# Side-chain swaps in a minibinder against a bacterial peptidase A2 domain

The surface covered by the binder consisted largely of β-strands and adjoining loops, together with part of a helix and the C-terminal tail of the target chain. The target was a bacterial peptidase A2 domain-containing protein, possibly represented here by a single domain.

Target sequence: MGRIKQNIEIRNKKYWALFDTGARNTYITQNLSAELPTSEFRVTNPISLGGKTHTIKKVCLLDCKIKGLNVNTNAFVLDEIGNDEDGKKIDVLIGALLMQQWGIIPIPEKEDIDMSHYPKEFVEF

The binder had 77 residues, with three strands between two helices.

Starting binder sequence: SDEEDDKNLYSATFRDKKGNTIVVVMSPKGEIEMIAYDANGKWAPEYLRRHRRRLLRRFRRRWRRDMRRRRARRAAR

Predicted complex (target, then binder):
């Protein structure tokens, strides 16, 4: 699968997002999370991402727009995610569970996403 | 089993139509923590008392479904 990168909007600002089906979870950088509702949790866990080990202590509410459509999720907080192949910093890593939940279909051959299955309404309780 | 999946956190978000949100986080060892926010993003633990049991049941059902789906994708490779 090709790497899919696009700007997404968070609080009316554009941020660089990597859409990565190889990752289950969604991640956000520490600097960006400082602008969003964030909580520490006691069940910390080391993970390996991009060949580097991270300890996850925080979860963040992420309300964003992807292709102009509202998406809400939780994201785990990392100090850094890494750079794309052009050296541009990645602010958000969007994982497989988010894409499945919001009907986002990666199109690797176009390096793009298909939002045609985006649900109109999503109420949980 | 995929070692990254076995060592990773699992989480889900539940949001009502007013925008109140409950996030559930589970460690690889099965420890669960729930965090509630009101529509303005402020910590709102009172929503946990009203919804805890029902949302934990839904959370575990979603977790089992997601793990079953992941196993099926790996078997198809």
């Amino acid at each position: 699968m090709g790497r899919i990168k696009q700007n997404i909007e968070i609080r009316n600002k554009k941020y660089w997002a990597l859409f990565d089906t190889g990752a289950r979870n969604t991640y956000i950088t520490q600097n960006l999370s400082a602008e969003l509702p964030t909580s520490e949790f006691r069940v910390t866990n080391p993970i390996s991402l991009g060949g580097k080990t991270h300890t996850i202590k925080k979860v963040c509410l992420l309300d964003c727009k992807i292709k102009g459509l509202n998406v809400n999720t939780n994201a785990f907080v990392l100090d850094e995610i890494g750079n794309d192949e052009d050296g541009k910093k990645i602010d958000v890593l969007i994982g497989a569970l988010l894409m499945q939940q919001w009907g986002i279909i990666p199109i690797p051959e176009k390096e793009d996403i298909d939002m045609s299955h985006y649900p109109k309404e999503f109420v949980e309780f | 089993s995929d070692e990254e999946d076995d060592k990773n956190l699992y989480s889900a978000t539940f949001r009502d139509k007013k925008g109140n949100t409950i996030v559930v986080v589970m460690s690889p060892k099965g420890e669960i923590e729930m965090i509630a926010y009101d529509a303005n993003g402020k910590w709102a633990p009172e929503y946990l008392r009203r919804h805890r049991r029902r949302l934990l049941r839904r959370f575990r059902r979603r977790w089992r479904r997601d793990m079953r789906r992941r196993r099926a994708r790996r078997a198809a490779r």

All structures were computed, and the consequences for binding were estimated from them without any experimental test. Each variant was built on, and compared with, the best design so far, called the incumbent.

## 1. Glycine 41 to asparagine

The first swap changed glycine 41, a binder loop residue that only grazed target Pro37, to asparagine. The variant scored below the starting design. Asn41 rested against Pro37, but binder Thr13 lost its hydrogen bond to the backbone of target Asn74, and some packing on the target's tail disappeared. The loop may have depended on glycine's conformational freedom.

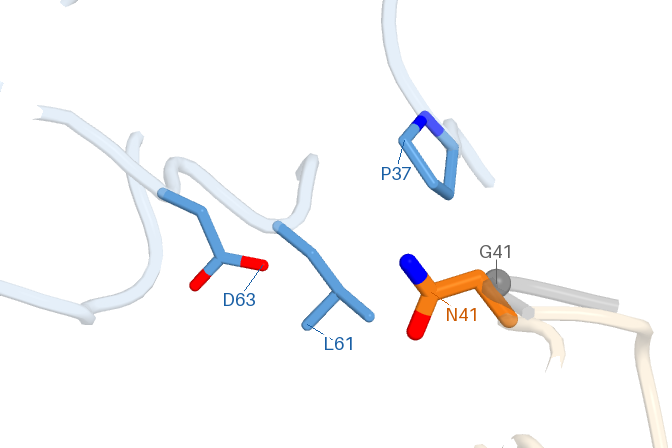
Glycine 41 to asparagine near target Pro37, Leu61 and Asp63, with the old side chain in gray, the new one in orange and target residues in blue. Dashes in these pictures mark polar contacts in a single prediction; a bond that most other predictions lack is treated as absent in the text.

## 2. Arginine 15 to glutamine

Arginine 15, on the binder's first strand, was changed to glutamine. It had formed a salt bridge with target Asp63, lain against Asn72 and shared a backbone hydrogen bond with Glu124. The swap was predicted to be harmful. Gln15 kept only glancing contacts, probably because a shorter, neutral side chain could not replace the charge pairing.

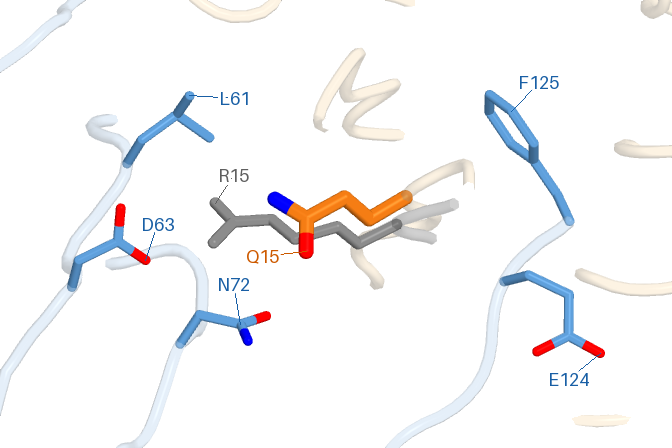
Arginine 15 to glutamine, with target Asp63, Asn72 and Glu124.

## 3. Serine 11 to glutamate and tyrosine 37 to aspartate

This variant changed serine 11 to glutamate on the first strand and tyrosine 37 to aspartate on the third. Ser11 had hydrogen-bonded to target Asn74 and touched Phe76, while Tyr37 had covered target Pro37 and Leu61 and hydrogen-bonded to Ser39. The pair came out far behind in the prediction, and the binder could not be placed reliably. Burying carboxylates beside nonpolar residues was a plausible cost, although neither swap was tested alone.

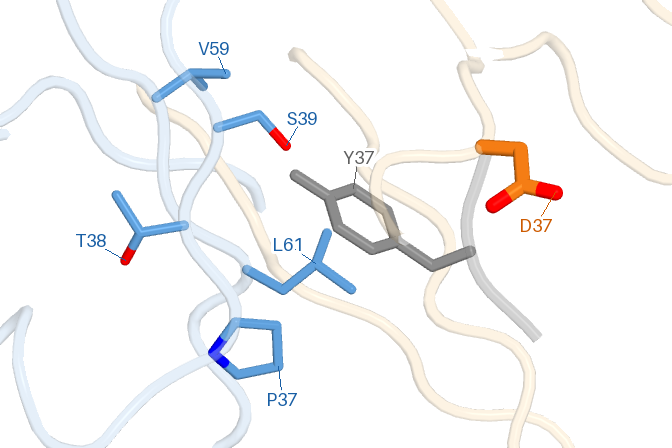
Tyrosine 37 to aspartate, laid onto the incumbent's pose, with target Pro37, Ser39 and Leu61.

## 4. Aspartate 5 to isoleucine and leucine 9 to phenylalanine

Aspartate 5 to isoleucine, in the first helix, was combined with leucine 9 to phenylalanine in the following loop. Asp5 had brushed target Arg24. Leu9 had lain among target Phe41, Asn45, Ile56 and Phe76, with its backbone hydrogen-bonded to Arg24 and Asn25. By the score, the variant was greatly inferior. Phe9 kept the packing partners but lost the hydrogen bonds, and the binder shifted on the target. The ring may have been too bulky, though the swap at position 5 could also have contributed.

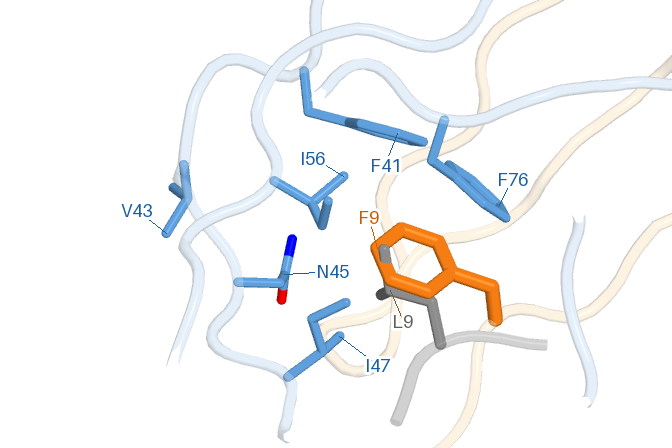
Leucine 9 to phenylalanine among target Phe41, Asn45, Ile56 and Phe76.

## 5. Glutamate 33 to arginine

On the third strand, glutamate 33 was changed to arginine. The glutamate had touched target Phe41 and held Arg42 through both a salt bridge and a hydrogen bond to its backbone. This variant scored far below the incumbent, and no dependable binding arrangement emerged. Reversing the charge presumably turned attraction to target Arg42 into repulsion.

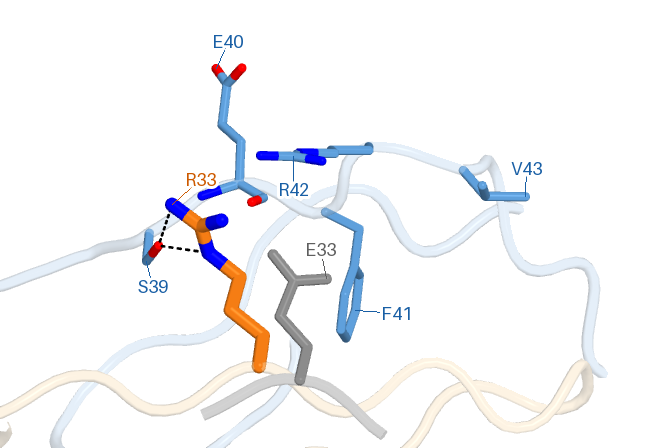
Glutamate 33 to arginine beside target Phe41 and Arg42.

## 6. Arginine 69 to glycine

Arginine 69, in the second helix and scarcely reaching target Gln100, was changed to glycine. The swap was predicted to be harmless but offered no advantage, so it was not kept. Gly69 made no lasting target contact, and the arginine had apparently contributed little.

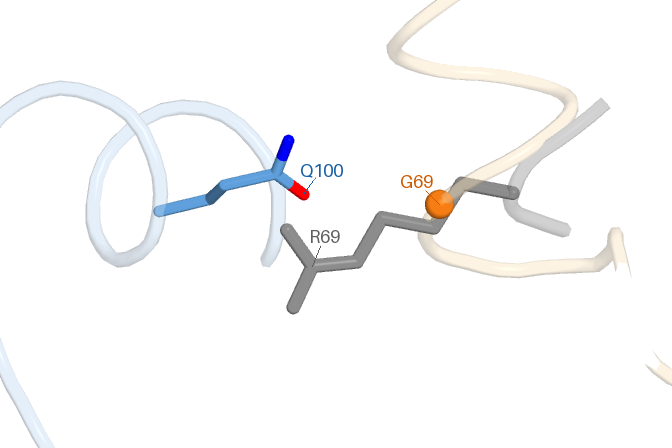
Arginine 69 to glycine, with target Gln100.

## 7. Lysine 7 to histidine and methionine 67 to phenylalanine

Each helix received a swap, lysine 7 to histidine and methionine 67 to phenylalanine. The Lys7 backbone had hydrogen-bonded to target Asn45, and Met67 had leaned on target Arg24. The variant came out about level in the prediction, leaving the incumbent in place. His7 preserved the bond, as a backbone interaction readily allows, whereas Phe67 had no persistent partner on the target.

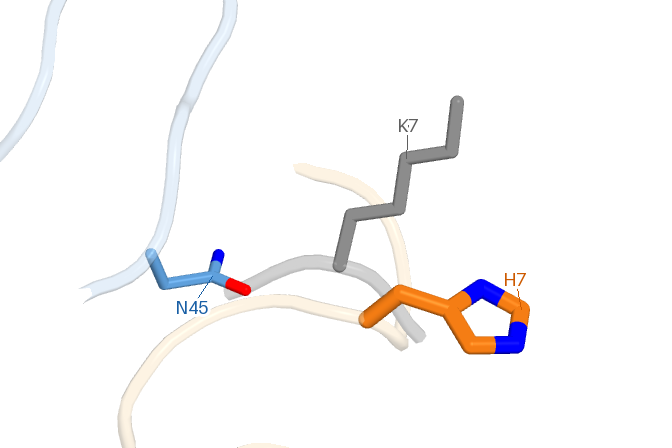
Lysine 7 to histidine next to target Asn45.

## 8. Tyrosine 37 to tryptophan

Tyrosine 37, with its packing on target Pro37 and Leu61 and its hydrogen bond to Ser39, was changed to tryptophan. The variant scored above the starting design and became the incumbent. Trp37 gave up the hydrogen bond but spread across target Pro37, Thr38, Ser39 and Leu61. Broad aromatic coverage seemed to matter more here than a polar group, a reading consistent with the earlier aspartate variant.

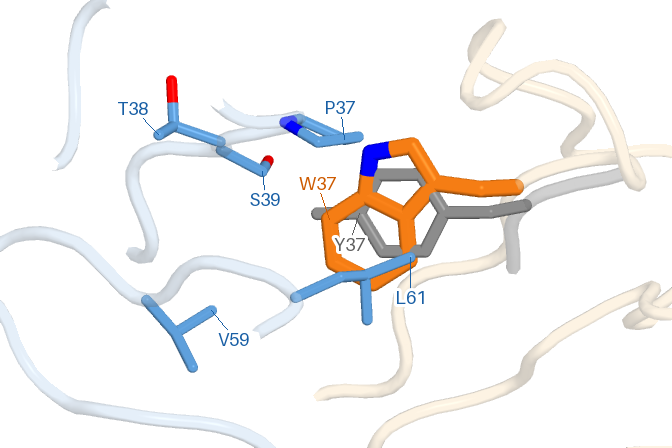
Tyrosine 37 to tryptophan against target Pro37, Thr38, Ser39 and Leu61.

## 9. Isoleucine 35 to phenylalanine

On the same face of the third strand, isoleucine 35, which had contacted target Ser39, was changed to phenylalanine. The swap was predicted to be helpful and was carried forward with Trp37. Phe35 reached target Phe41 and Val59 as well as Ser39, suggesting that it filled nonpolar space the isoleucine had left open.

Elsewhere, binder Leu9 lost contact with target Phe41 and Ile56, binder Ser1 gained a backbone hydrogen bond with target Gly22, and binder Glu4 engaged target Ser48 and Gly51. The benefit may therefore not have been wholly local.

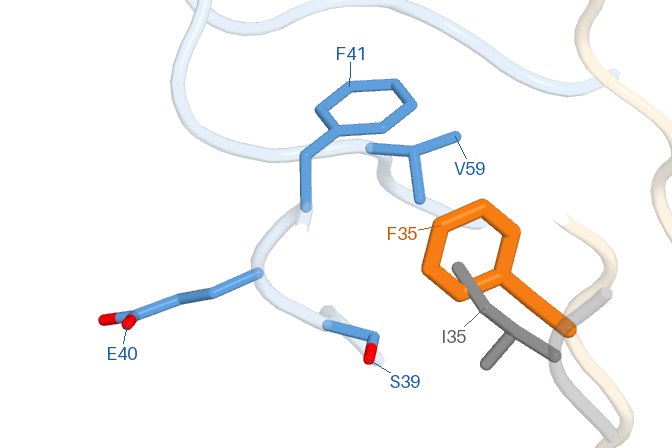
Isoleucine 35 to phenylalanine, with target Ser39, Phe41 and Val59.

## 10. Glutamate 4 to glutamine and leucine 9 to aspartate

Glutamate 4 to glutamine was paired with leucine 9 to aspartate. Glu4, in the first helix, had touched target Ser48 and hydrogen-bonded to the Gly51 backbone. Leu9 had sat against target Asn45, Ile47 and Phe76, still bonded to Arg24 and Asn25. The variant came out behind in the prediction. Gln4 merely skimmed Ser48, and Asp9 retained only the Asn25 bond and Phe76 contact. A carboxylate probably suited this largely nonpolar site poorly, but either swap could have been responsible.

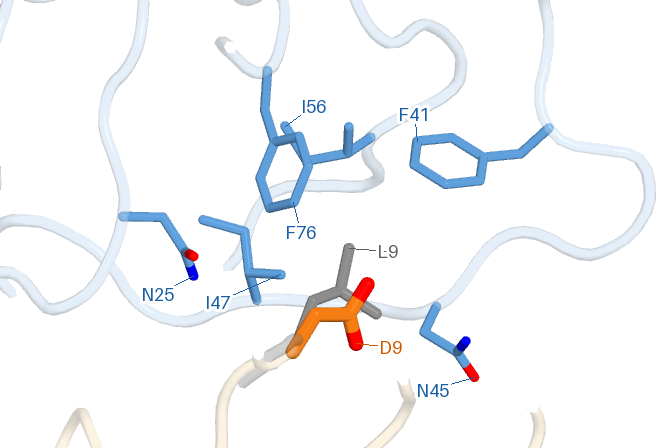
Leucine 9 to aspartate among target Asn25, Asn45, Ile47 and Phe76.

## 11. Glutamate 4 to aspartate and arginine 15 to glutamine

Glutamate 4 to aspartate altered the partner of target Ser48 and Gly51, while arginine 15 to glutamine altered that of target Asp63, Asn72 and Glu124. The combination was inferior by the score. Asp4, perhaps too short, made no stable contact. Gln15 this time hydrogen-bonded to Asn72 and kept the backbone bond with Glu124, but the salt bridge was again absent. Both losses may have counted.

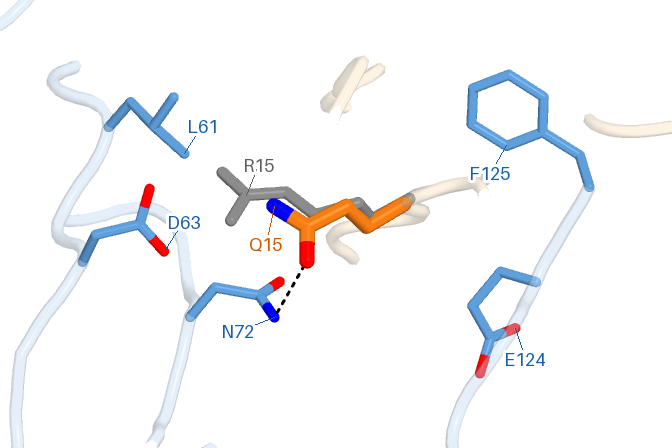
Arginine 15 to glutamine in the paired variant, with target Asp63, Asn72 and Glu124.

## 12. Aspartate 16 to tyrosine and arginine 54 to valine

The swaps aspartate 16 to tyrosine, on the first strand, and arginine 54 to valine, in the second helix, both replaced neighbors of target Phe125. Together they were predicted to be harmful. Tyr16 still met Phe125, whereas Val54 no longer held any target residue. Valine's short reach and low helix propensity offered a possible explanation, although the tyrosine could not be excluded.

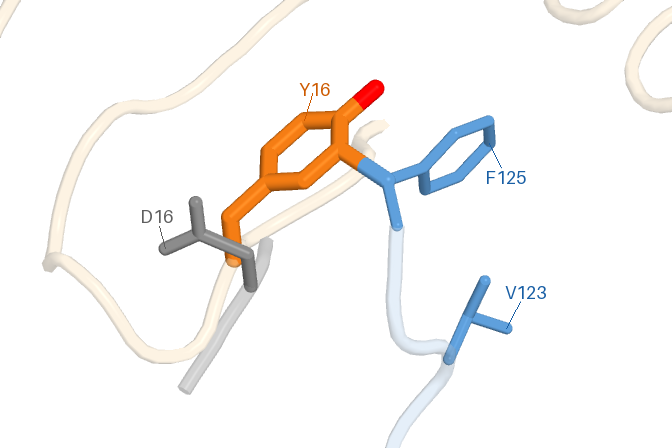
Aspartate 16 to tyrosine near target Val123 and Phe125.

## 13. Isoleucine 22 to tyrosine

Isoleucine 22, which touched target Phe125 from the second strand, was changed to tyrosine. The variant scored about the same as the incumbent and was set aside. Tyr22 maintained the contact, and gains elsewhere were accompanied by losses. The position appeared to accept a ring without profiting from it.

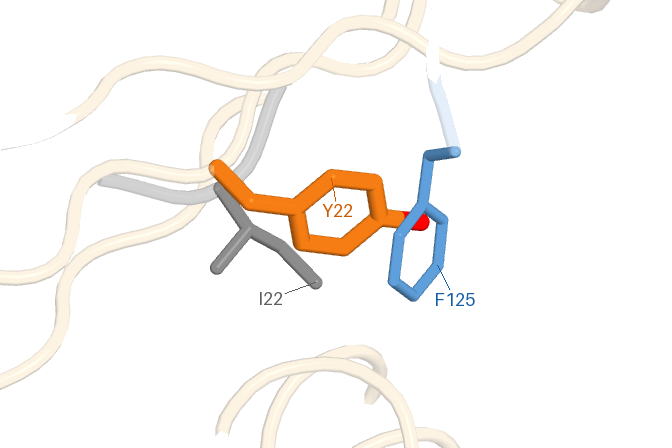
Isoleucine 22 to tyrosine beside target Phe125.

## 14. Arginine 15 to lysine

Changing arginine 15 to lysine conserved the charge of the residue that engaged target Asp63, Asn72 and Glu124. The variant scored below the incumbent. Lys15 kept the salt bridge but lost the Asn72 packing and the backbone bond to Glu124. Taken with the glutamine variants, this suggested that the site favored arginine's combination of positive charge and a broad, flat guanidinium group.

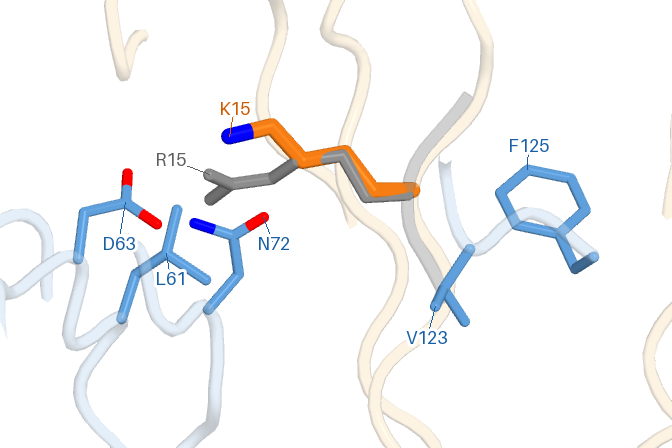
Arginine 15 to lysine, with target Leu61, Asp63 and Asn72.

## 15. Lysine 17 to arginine

Lysine 17, a loop residue resting on target Val123, was changed to arginine. The swap was predicted to be neutral and was not retained. Arg17 found no regular partner, and binder Arg58 lost its salt bridge with target Glu124, so neither that bridge nor the Val123 contact seemed essential.

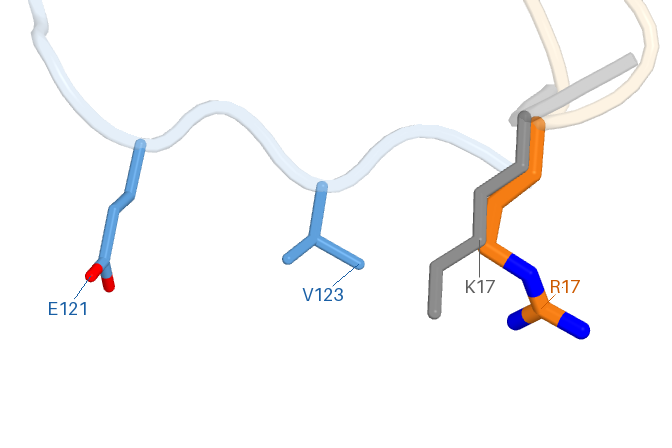
Lysine 17 to arginine near target Glu121 and Val123.

## 16. Aspartate 5 to glutamate and aspartate 16 to glutamate

Two acidic side chains were lengthened, aspartate 5 to glutamate and aspartate 16 to glutamate. In the incumbent, Asp5 packed against and hydrogen-bonded to target Arg24, and Asp16 touched target Phe125. The prediction placed the variant behind. Glu5 preserved its interactions and added target Ala23, but Glu16 lost hold of Phe125. The contacts thus pointed toward position 16, without isolating it.

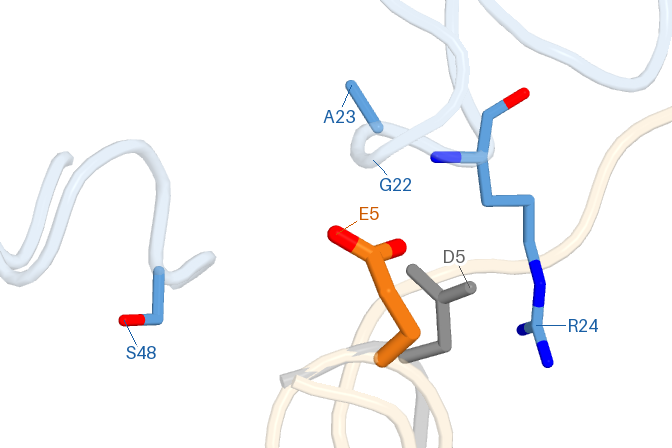
Aspartate 5 to glutamate, with target Ala23 and Arg24.

## 17. Leucine 9 to proline and tryptophan 43 to lysine

Two loop swaps were combined, leucine 9 to proline and tryptophan 43 to lysine. Leu9 had contacted target Asn45, Ile47 and Phe76 and made backbone hydrogen bonds to Arg24 and Asn25, while Trp43 had hardly reached target Ser39. The variant was superior by the score and became the incumbent.

Unlike phenylalanine and aspartate, Pro9 preserved all of the leucine's interactions. Lys43 settled against Ser39, and binder Glu4 gained a hydrogen bond to the backbone of target Leu49. Proline may have stiffened the loop in a suitable conformation, but the credit could not be divided between the swaps.

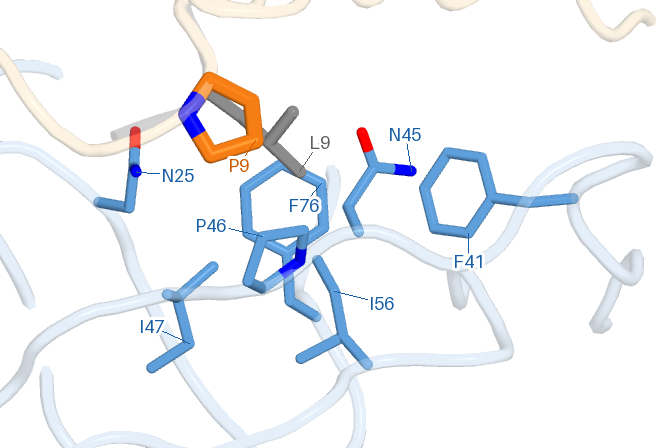
Leucine 9 to proline among target Asn25, Asn45, Ile47 and Phe76.

## The best design and the preferences of the target

Variant 17 was the best overall, carrying Pro9, Phe35, Trp37 and Lys43. It scored far above the starting design, and its interface was predicted with confidence.

Final binder sequence: SDEEDDKNPYSATFRDKKGNTIVVVMSPKGEIEMFAWDANGKKAPEYLRRHRRRLLRRFRRRWRRDMRRRRARRAAR

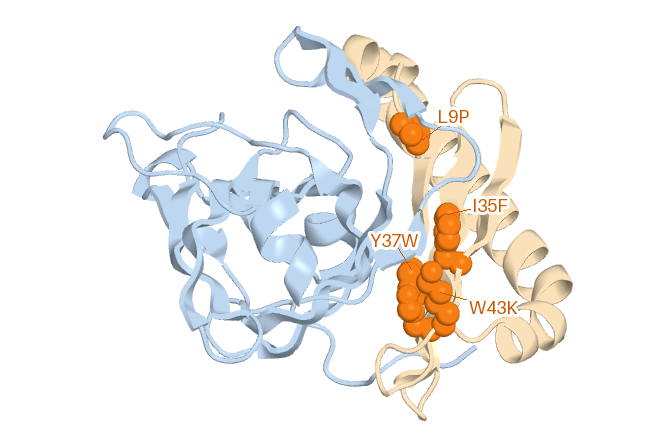
The final complex, with the target in pale blue, the binder in pale orange and the side chains that differ from the start as orange spheres.

The predictions favored large aromatic residues on the binder's third strand, with phenylalanine at 35 against target Phe41 and Val59 and tryptophan at 37 over target Pro37 to Ser39 and Leu61. They also favored matched charges, namely glutamate at 33 for target Arg42 and arginine at 15 for target Asp63. Evidence from paired swaps was less direct, but supported a compact nonpolar residue at 9 that preserved the backbone bonds to target Arg24 and Asn25, glutamate at 4 for the target segment from Ser48 to Gly51, serine at 11 for target Asn74, and binder Asp16 and Arg54 beside target Phe125.

Binder positions 7, 17, 22, 67 and 69 tolerated the swaps tried. The predictions argued against reversing the charge at 33, replacing Arg15 even with lysine, and exchanging the binder's Gly41 for asparagine. More tentatively, they disfavored acidic residues at 9, 11 or 37 and a bulky aromatic ring at 9.